Designing a minibinder for a HicB family antitoxin

A tyrosine on a strand marks this binding site, with a helix offering valine and methionine beside it and several glutamates around the edges. The target is a type II toxin-antitoxin system HicB family antitoxin from Alicyclobacillus macrosporangiidus, and the binder is a helical protein of 67 residues. All structures and binding changes described here are computed rather than measured.

Target sequence: MLEVPQIERYLFPCVFLAEPGGSYAVVFPDLENQGAYSCGSNLREAYKNAREVLEMVLRQMKKEGTPIPEPSKPEDITWHNEYEGYGGFVSLIEAWMENEDNERNRSVRVNCTIPRWMKEYADEEGLNYSQILQNGIRRQLHIEHVSG

Starting binder: QDEIFDRLIELMRELARAENEDEAEAVMREMHAALDELPDETTPGFFTRVFKGIYGLKVRKQRRQQQ

Structure prediction before any mutation:
Amino acid sequence: MLEVPQIERYLFPCVFLAEPGGSYAVVFPDLENQGAYSCGSNLREAYKNAREVLEMVLRQMKKEGTPIPEPSKPEDITWHNEYEGYGGFVSLIEAWMENEDNERNRSVRVNCTIPRWMKEYADEEGLNYSQILQNGIRRQLHIEHVSG
Amino acid sequence: QDEIFDRLIELMRELARAENEDEAEAVMREMHAALDELPDETTPGFFTRVFKGIYGLKVRKQRRQQQ
């Protein structure tokens, strides 16, 4: 039986701290010593930037072989007692990382069937079944979202 | 460019681990110098946002502890 490809998913709590004027600072408490901080001029940008820094920090840690810590439970984060400021909240941020192992990226055969009419049109148009299948799978797994 | 990127990553970590304002300011000067080596962009860069986040929150944390 072939091994199922591994997609590593990481879910870390992030503290969003309000600032005057509607901007936000962000920090991942479990990754503070790795520089997992950012900011945004509004909430939407701060959220996007939080995802970017989480992915960058985790990718760098994996590249260097640094152990990724166990995420804290969001209810255990005591941001109120740590930062002078105007308020904040905890949110969960997910990052997805593909295994860079050559064995993981190795092509394997997949057997499937499609309706005859679909095959006839696809063959006439010269479609690449393998690429279409791969793109469909990436979409279903939500892994095209943040490829760098 | 990859060398500058790796240096900026290390400076992020050094800033996050700085224990006093003198250490943090020294790292910030190195980061500004390293950022000047990157192509000029019209929007704030990834590293600028990270550095602002780290420095700002360390100040807010320090002020909280002084209360």
């Amino acid at each position: 039986m072939l091994e199922v490809p591994q997609i590593e998913r990481y879910l870390f709590p992030c503290v969003f701290l309000a600032e005057p004027g509607g901007s936000y600072a962000v920090v991942f408490p479990d990754l503070e010593n790795q520089g997992a901080y950012s900011c945004g001029s509004n909430l939407r940008e701060a959220y996007k930037n939080a995802r970017e820094v989480l992915e960058m920090v985790l990718r760098q840690m994996k590249k260097e072989g640094t152990p990724i810590p166990e995420p804290s439970k969001p209810e255990d984060i005591t941001w109120h007692n740590e930062y002078e400021g105007y308020g904040g909240f905890v949110s969960l941020i997910e990052a997805w990382m593909e295994n860079e192992d050559n064995e993981r990226n190795r092509s394997v055969r997949v057997n499937c069937t499609i309706p005859r009419w679909m095959k006839e049109y696809a063959d006439e148009e010269g479609l690449n079944y393998s690429q279409i299948l791969q793109n469909g799978i990436r979409r279903q797994l939500h892994i095209e979202h943040v490829s760098g | 460019q990859d060398e500058i990127f790796d240096r900026l990553i290390e400076l992020m970590r050094e800033l996050a681990r700085a224990e006093n304002e003198d250490e943090a300011e020294a790292v910030m000067r190195e980061m500004h110098a390293a950022l000047d080596e990157l192509p000029d962009e019209t929007t704030p860069g990834f590293f600028t946002r990270v550095f602002k986040g780290i420095y700002g929150l360390k100040v807010r944390k320090q002020r909280r502890q002084q209360q």

The binder's first helix lies against target N33 to G35 and M56 to E64, while its third helix runs past target V53 and Y37 toward E82. Replacements are always in the binder, and each variant is compared with the parent sequence, the best design up to that point.

Binder K52 rests on target C39, and binder R64 on target E82, Y83 and E84. Would K52Y+R64W make predicted binding better or worse? Far worse. Neither aromatic residue finds a lasting partner, and binder R49 and L57 also lose some packing. The rings may fit poorly where flexible, positive chains lay, though either could be responsible.

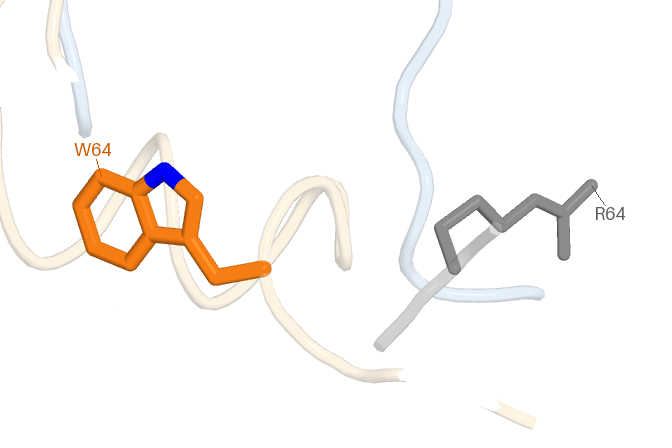
R64W, with the old binder laid onto the new pose, the old side chain gray and the new one orange; target residues, blue in close-ups, are too distant to appear. In every panel, a dashed line is a polar contact in that particular model; the discussion ignores those that don't recur across predictions.

Binder I9 touches target M56 and Q60, while binder R60 pairs with target E19 and hydrogen-bonds to the target backbone at A18 and E84. What's the verdict on I9M+R60Y? Unfavourable, with weaker predicted binding. Methionine keeps the isoleucine's contacts, but tyrosine makes no steady ones, so losing the arginine's polar network is the likelier cause.

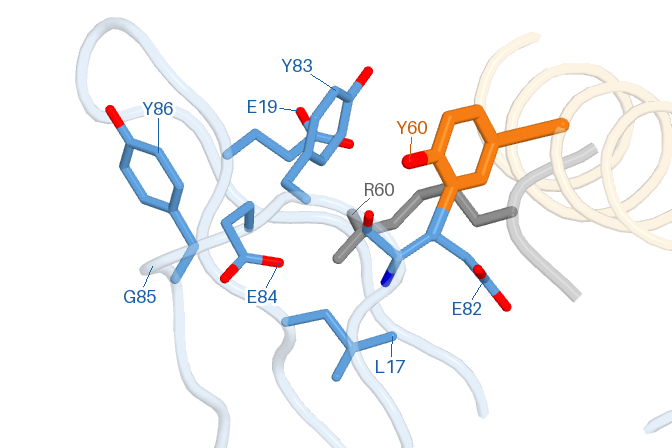
R60Y, with target L17, E19 and E82 through Y86.

Binder M31, in the second helix, and Q62, in the third, have no steady hold on the target. Does M31R+Q62F gain or lose predicted affinity? It gains affinity in the model and becomes the parent sequence. Neither new residue engages the target, and binder R60 and R64 each shed a contact, so the contacts do not explain the gain.

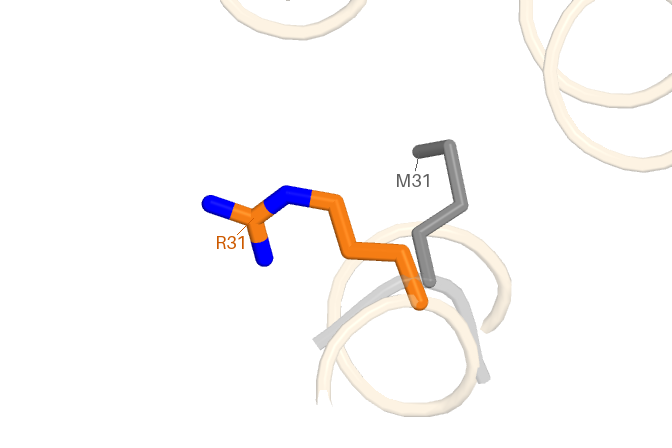
M31R, with no target residue near enough to draw.

Binder R13 lies against target Q34, hydrogen-bonds to it and forms a salt bridge with target E64; binder K52 touches target C39. Would R13K+K52R help or hurt the interaction? Neither, really, as modelled, so the parent sequence stays. The hydrogen bond goes, as does binder R60's bridge to target E19, but both positions keep their packing and lysine still pairs with target E64. Conserving long, positive side chains probably suffices.

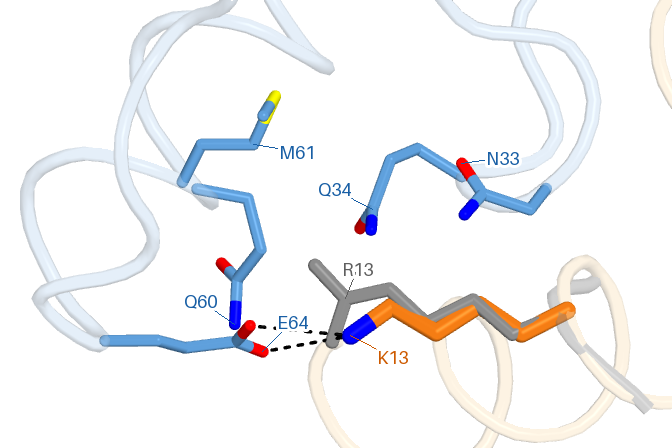
R13K, with target N33, Q34, Q60, M61 and E64.

Binder D6 and R13 form salt bridges with target K63 and E64, respectively. How would you describe the impact of D6Y+R13E? Strongly negative, the model suggests. No reliable bound arrangement emerges, so new contacts are unknown. Plausibly, removing both charge pairs and bringing an acid toward target E64 unseats the first helix.

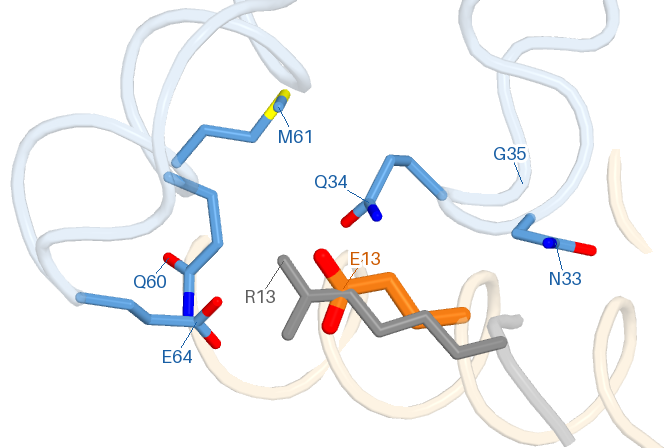
R13E, with target N33 to G35, Q60, M61 and E64.

Binder R13 engages target Q34 and E64, and binder F46 covers target E52, V53 and M56. Would R13H+F46N make predicted binding better or worse? Much worse, and the binder cannot be placed with confidence. Histidine is shorter than arginine and mostly uncharged, while asparagine is polar for a largely greasy patch, so either may contribute.

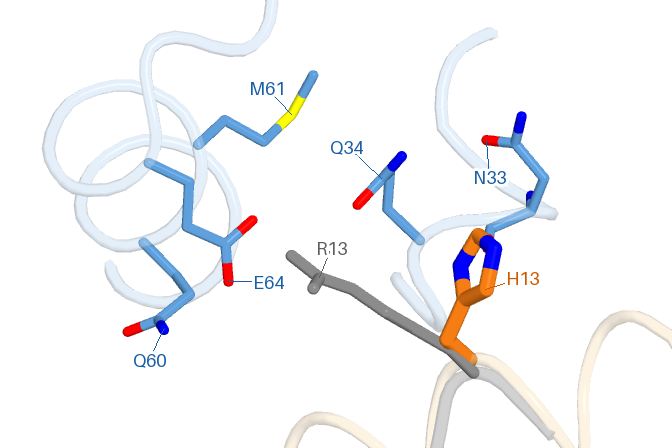
R13H laid onto the earlier pose, with target N33, Q34, Q60, M61 and E64.

Binder R17 hydrogen-bonds to the backbone of target N33, while binder P44 has no regular target partner. What's the verdict on R17N+P44A? Favourable: predicted binding improves, and both replacements are carried forward. Asparagine keeps the hydrogen bond and also nestles against target N33; alanine stays clear of the target. The shorter polar chain may fit more neatly, or removing proline may steady the third helix.

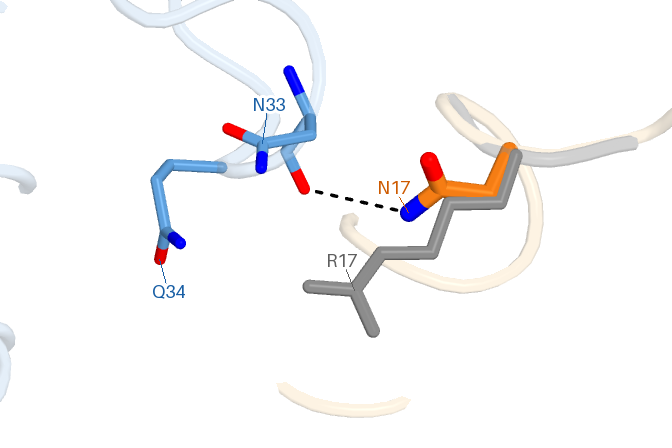
R17N, with target N33 and Q34.

Binder F46 sits on target E52, V53 and M56, and binder V50 on target V53. Does F46I+V50A gain or lose predicted affinity? It gains, by the model's estimate, and becomes the parent sequence. Isoleucine keeps the ring's partners, while alanine only grazes target G35, Y37, S38 and V53. Binder D6, F47 and R49 pick up target K63, M56 and C39, respectively, although binder I9 and L57 lose some packing. Smaller side chains may let the helix settle more comfortably.

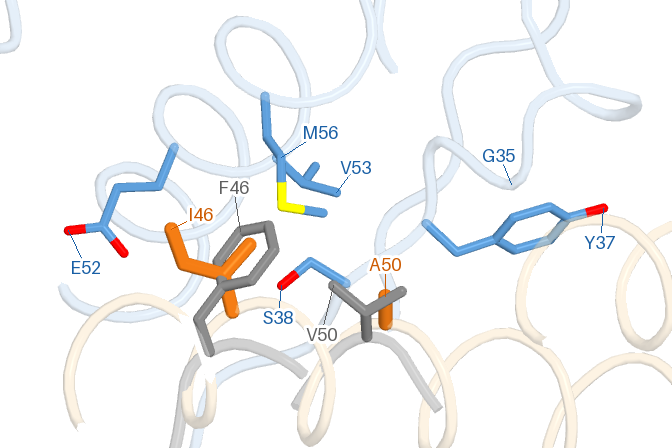
F46I+V50A, with target G35, Y37, S38, E52, V53 and M56.

Binder L57 now rests on target A25 and Y37, and binder R13 still holds target Q34 and E64. Would R13S+L57Y help or hurt? Hurt, and badly, in the prediction. Serine hydrogen-bonds to the backbone of target N33 but offers no salt bridge, and tyrosine meets target L17 and Y37. Lost charge and added bulk could both matter.

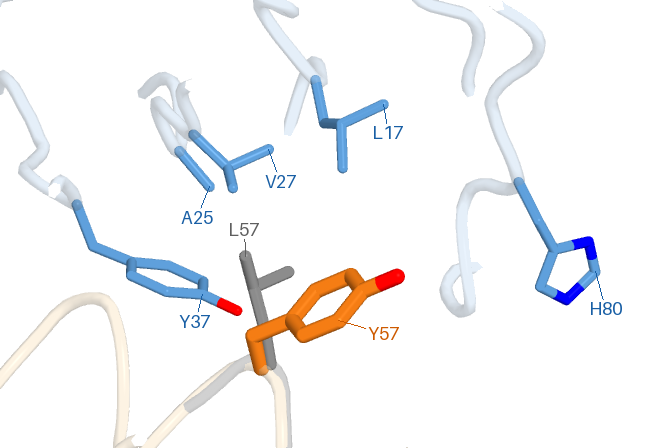
L57Y, with target L17, A25, V27, Y37 and H80.

Binder R49 touches target C39, hydrogen-bonds to target N49 and pairs with target E52; binder L57 meets target A25 and Y37. What is the impact of R49N+L57V on predicted binding? Negligible, most likely, and the parent sequence stands. Asparagine merely brushes the target, while valine contacts target Y37 and Y83. Binder R60 moves to target G85 and Y86, and binder K61 pairs with target E82, perhaps offsetting the losses.

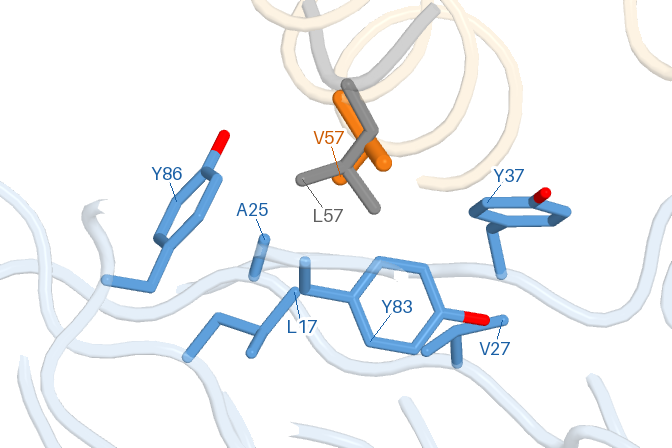
L57V, with target L17, A25, V27, Y37, Y83 and Y86.

Binder D2 has no lasting target contact, whereas binder R13 links target Q34 and E64. Would D2N+R13Y make predicted binding better or worse? Far worse. The binder shifts, bringing asparagine to target Q60 and E64, but tyrosine is left without a partner and binder D6 leaves target K63 for the like-charged E64. The arginine may be what keeps this helix aligned.

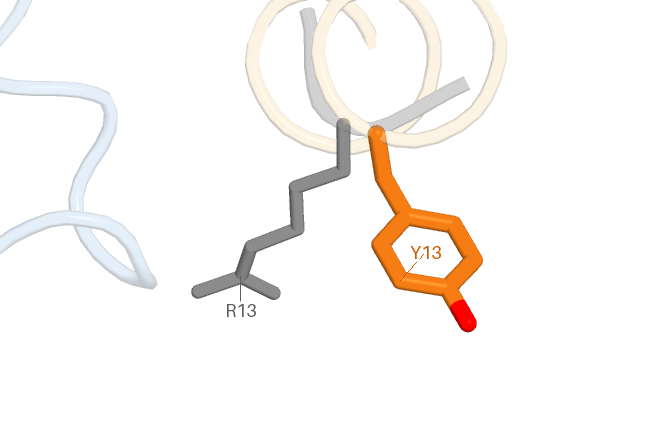
R13Y, with the old binder laid onto the new pose and no target residue in range.

Binder I9 leans on target Q60, and binder R64 forms a salt bridge with target E82. What's the verdict on I9E+R64Y? Unfavourable, with much weaker predicted binding. Tyrosine lies against target E82 and Y83 without the charge pair, and the new glutamate sits near target E64. The binder shifts and its D6 loses target K63. Repulsion and the missing salt bridges are plausible causes.

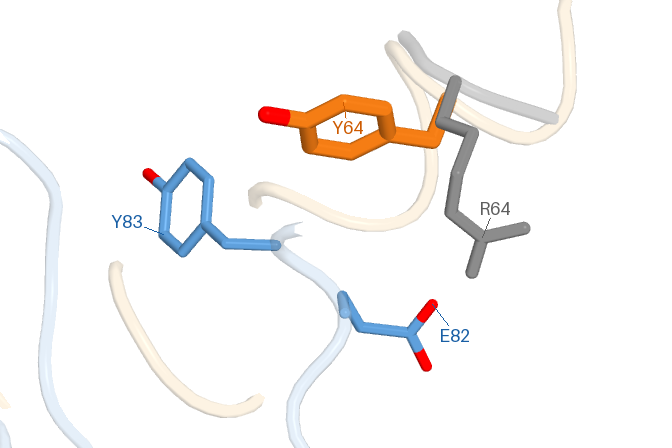
R64Y, with target E82 and Y83 and the old binder laid onto the new pose.

Binder R49 and K52 both touch target C39, and the arginine also bonds with target N49 and E52. Does R49F+K52V gain or lose predicted affinity? Neither; computed affinity is about the same, and the parent sequence remains. Both new residues contact target C39, phenylalanine also meets target N49, and binder L57 regains target L17. Nonpolar packing apparently can stand in for the polar bonds here.

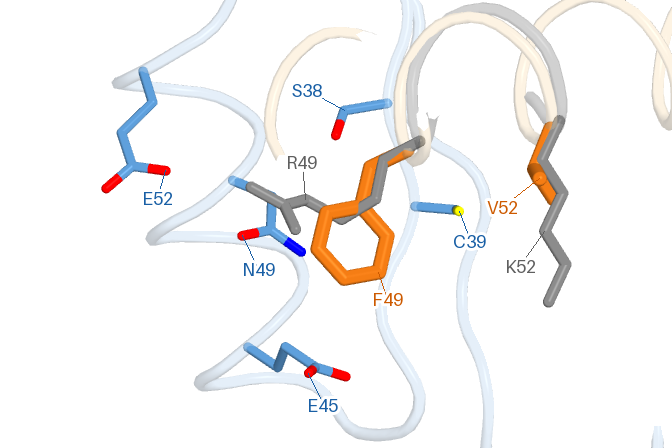
R49F+K52V, with target S38, C39, E45, N49 and E52.

Binder I9 contacts target Q60, one turn from where binder R13 holds target Q34 and E64. Would I9Q+R13F help or hurt? It is predicted to hurt greatly. Glutamine hydrogen-bonds to the backbone of target Q34, but phenylalanine finds no steady contact. The binder shifts, losing its bridge to target K63 and its N17 hydrogen bond to target N33. The resemblance to the R13Y variant suggests that a ring cannot do the arginine's job.

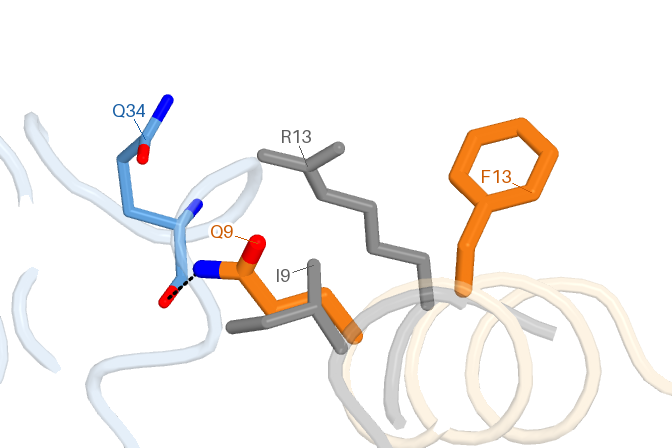
I9Q+R13F, with target Q34 and the old binder laid onto the new pose.

Binder I9 meets target Q60, and binder L57 meets target A25 and Y37. How would you describe the impact of I9E+L57F? Strongly negative, by prediction. Glutamate still touches target Q60, and phenylalanine adds target L17, V27, W79 and Y83, so the contacts alone do not explain the loss. An acid may be costly in a formerly hydrophobic position, or the ring may crowd the strands.

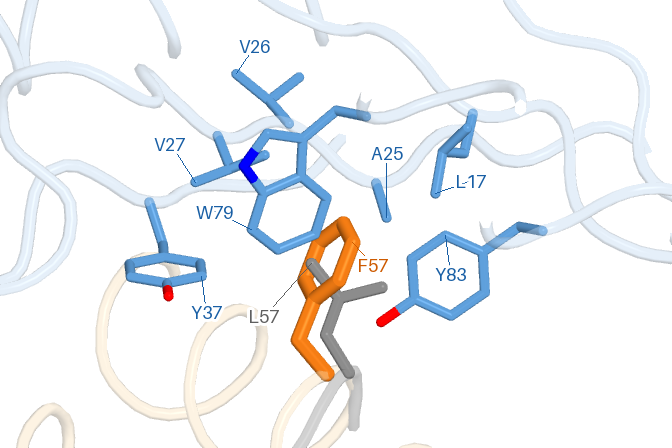
L57F, with target L17, A25 to V27, Y37, W79 and Y83.

Binder F5 lies on target M56 and Q60, while binder K61 only skims target E82. Would F5H+K61T make predicted binding better or worse? Neither, so the parent sequence is retained. Histidine touches the same partners more lightly, and threonine remains at the fringe of target E82. Both positions seem peripheral.

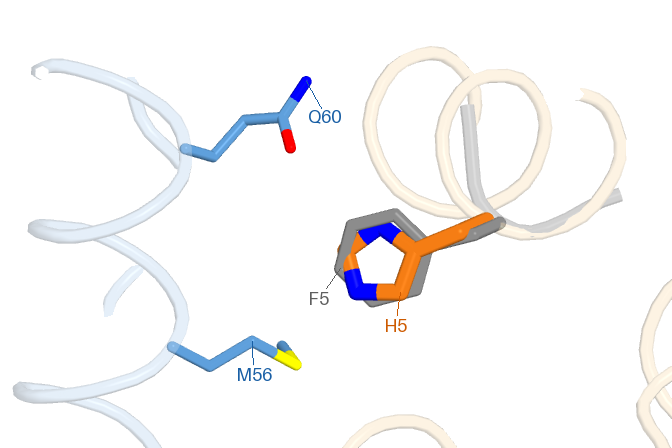
F5H, with target M56 and Q60.

Binder F47 presses on target M56, and binder L57 on target A25 and Y37. What's the verdict on F47H+L57F? Unfavourable: modelled binding weakens. Histidine keeps target M56 and the new phenylalanine spreads across the strands, but binder F5 and M12 lose target M56 and G35, respectively. The larger ring may disturb packing elsewhere, or histidine may be too polar a partner for methionine.

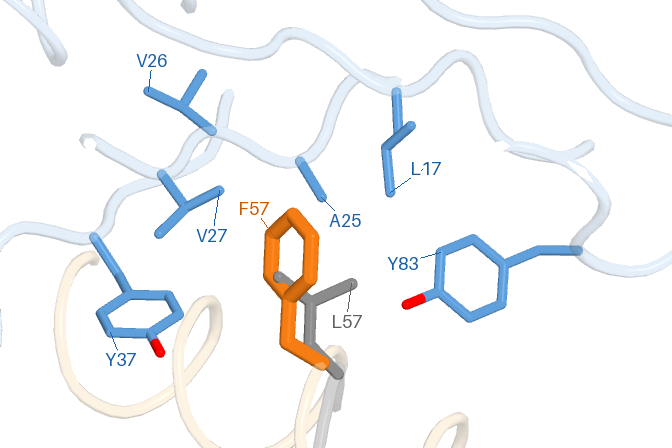
L57F, with target L17, A25 to V27, Y37 and Y83.

Binder R13 and R49 pair with target E64 and E52 and hydrogen-bond to target Q34 and N49, respectively. Does R13N+R49E gain or lose predicted affinity? It loses a great deal in the model, which finds no dependable placement. Binder position 49 tolerates neutral residues, so the likely causes are the loss of binder R13, a new acid facing target E52, or both.

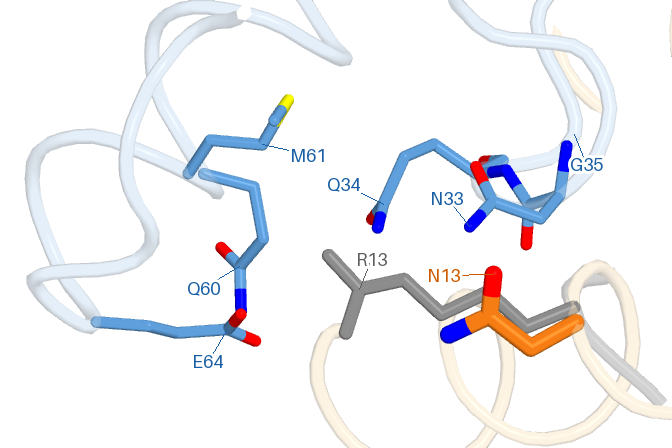
R13N laid onto the earlier pose, with target N33 to G35, Q60, M61 and E64.

The best design overall carries R17N+M31R+P44A+F46I+V50A+Q62F. Its interface is modelled with confidence, and it is predicted to bind far better than the starting binder.

Final binder: QDEIFDRLIELMRELANAENEDEAEAVMRERHAALDELPDETTAGIFTRAFKGIYGLKVRKFRRQQQ

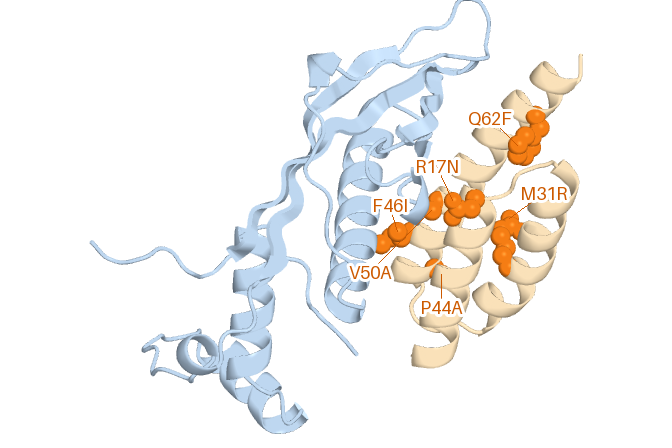
The final complex, with the target pale blue, the binder pale orange and side chains that differ from the start as orange spheres.

On the binder's first helix, the predictions favour a long, positive side chain at position 13, facing target Q34 and E64. Arginine or lysine serves, and every variant with anything else there fares far worse, though each also carries a second replacement. The favoured design keeps isoleucine at 9 against target Q60, methionine at 12 against target G35 and M56, and aspartate at 6 opposite target K63, and it adds asparagine at 17 beside target N33.

On the third helix, the predictions favour hydrophobic packing of modest size: binder I46 and A50 near target V53, binder F47 on target M56, and binder I54 with leucine or valine at 57 against target Y37. Arginines at binder 60 and 64 appear to suit the acidic loop around target E82, while binder 49, 52 and 61 accept some neutral replacements. Because replacements come in pairs, these individual preferences remain inferences. With that caution, the predictions favour avoiding acids at binder 9, 13 and 49, a small polar residue at 46, and aromatic rings at 13, 57, 60 and 64, even where a ring touches more of the target.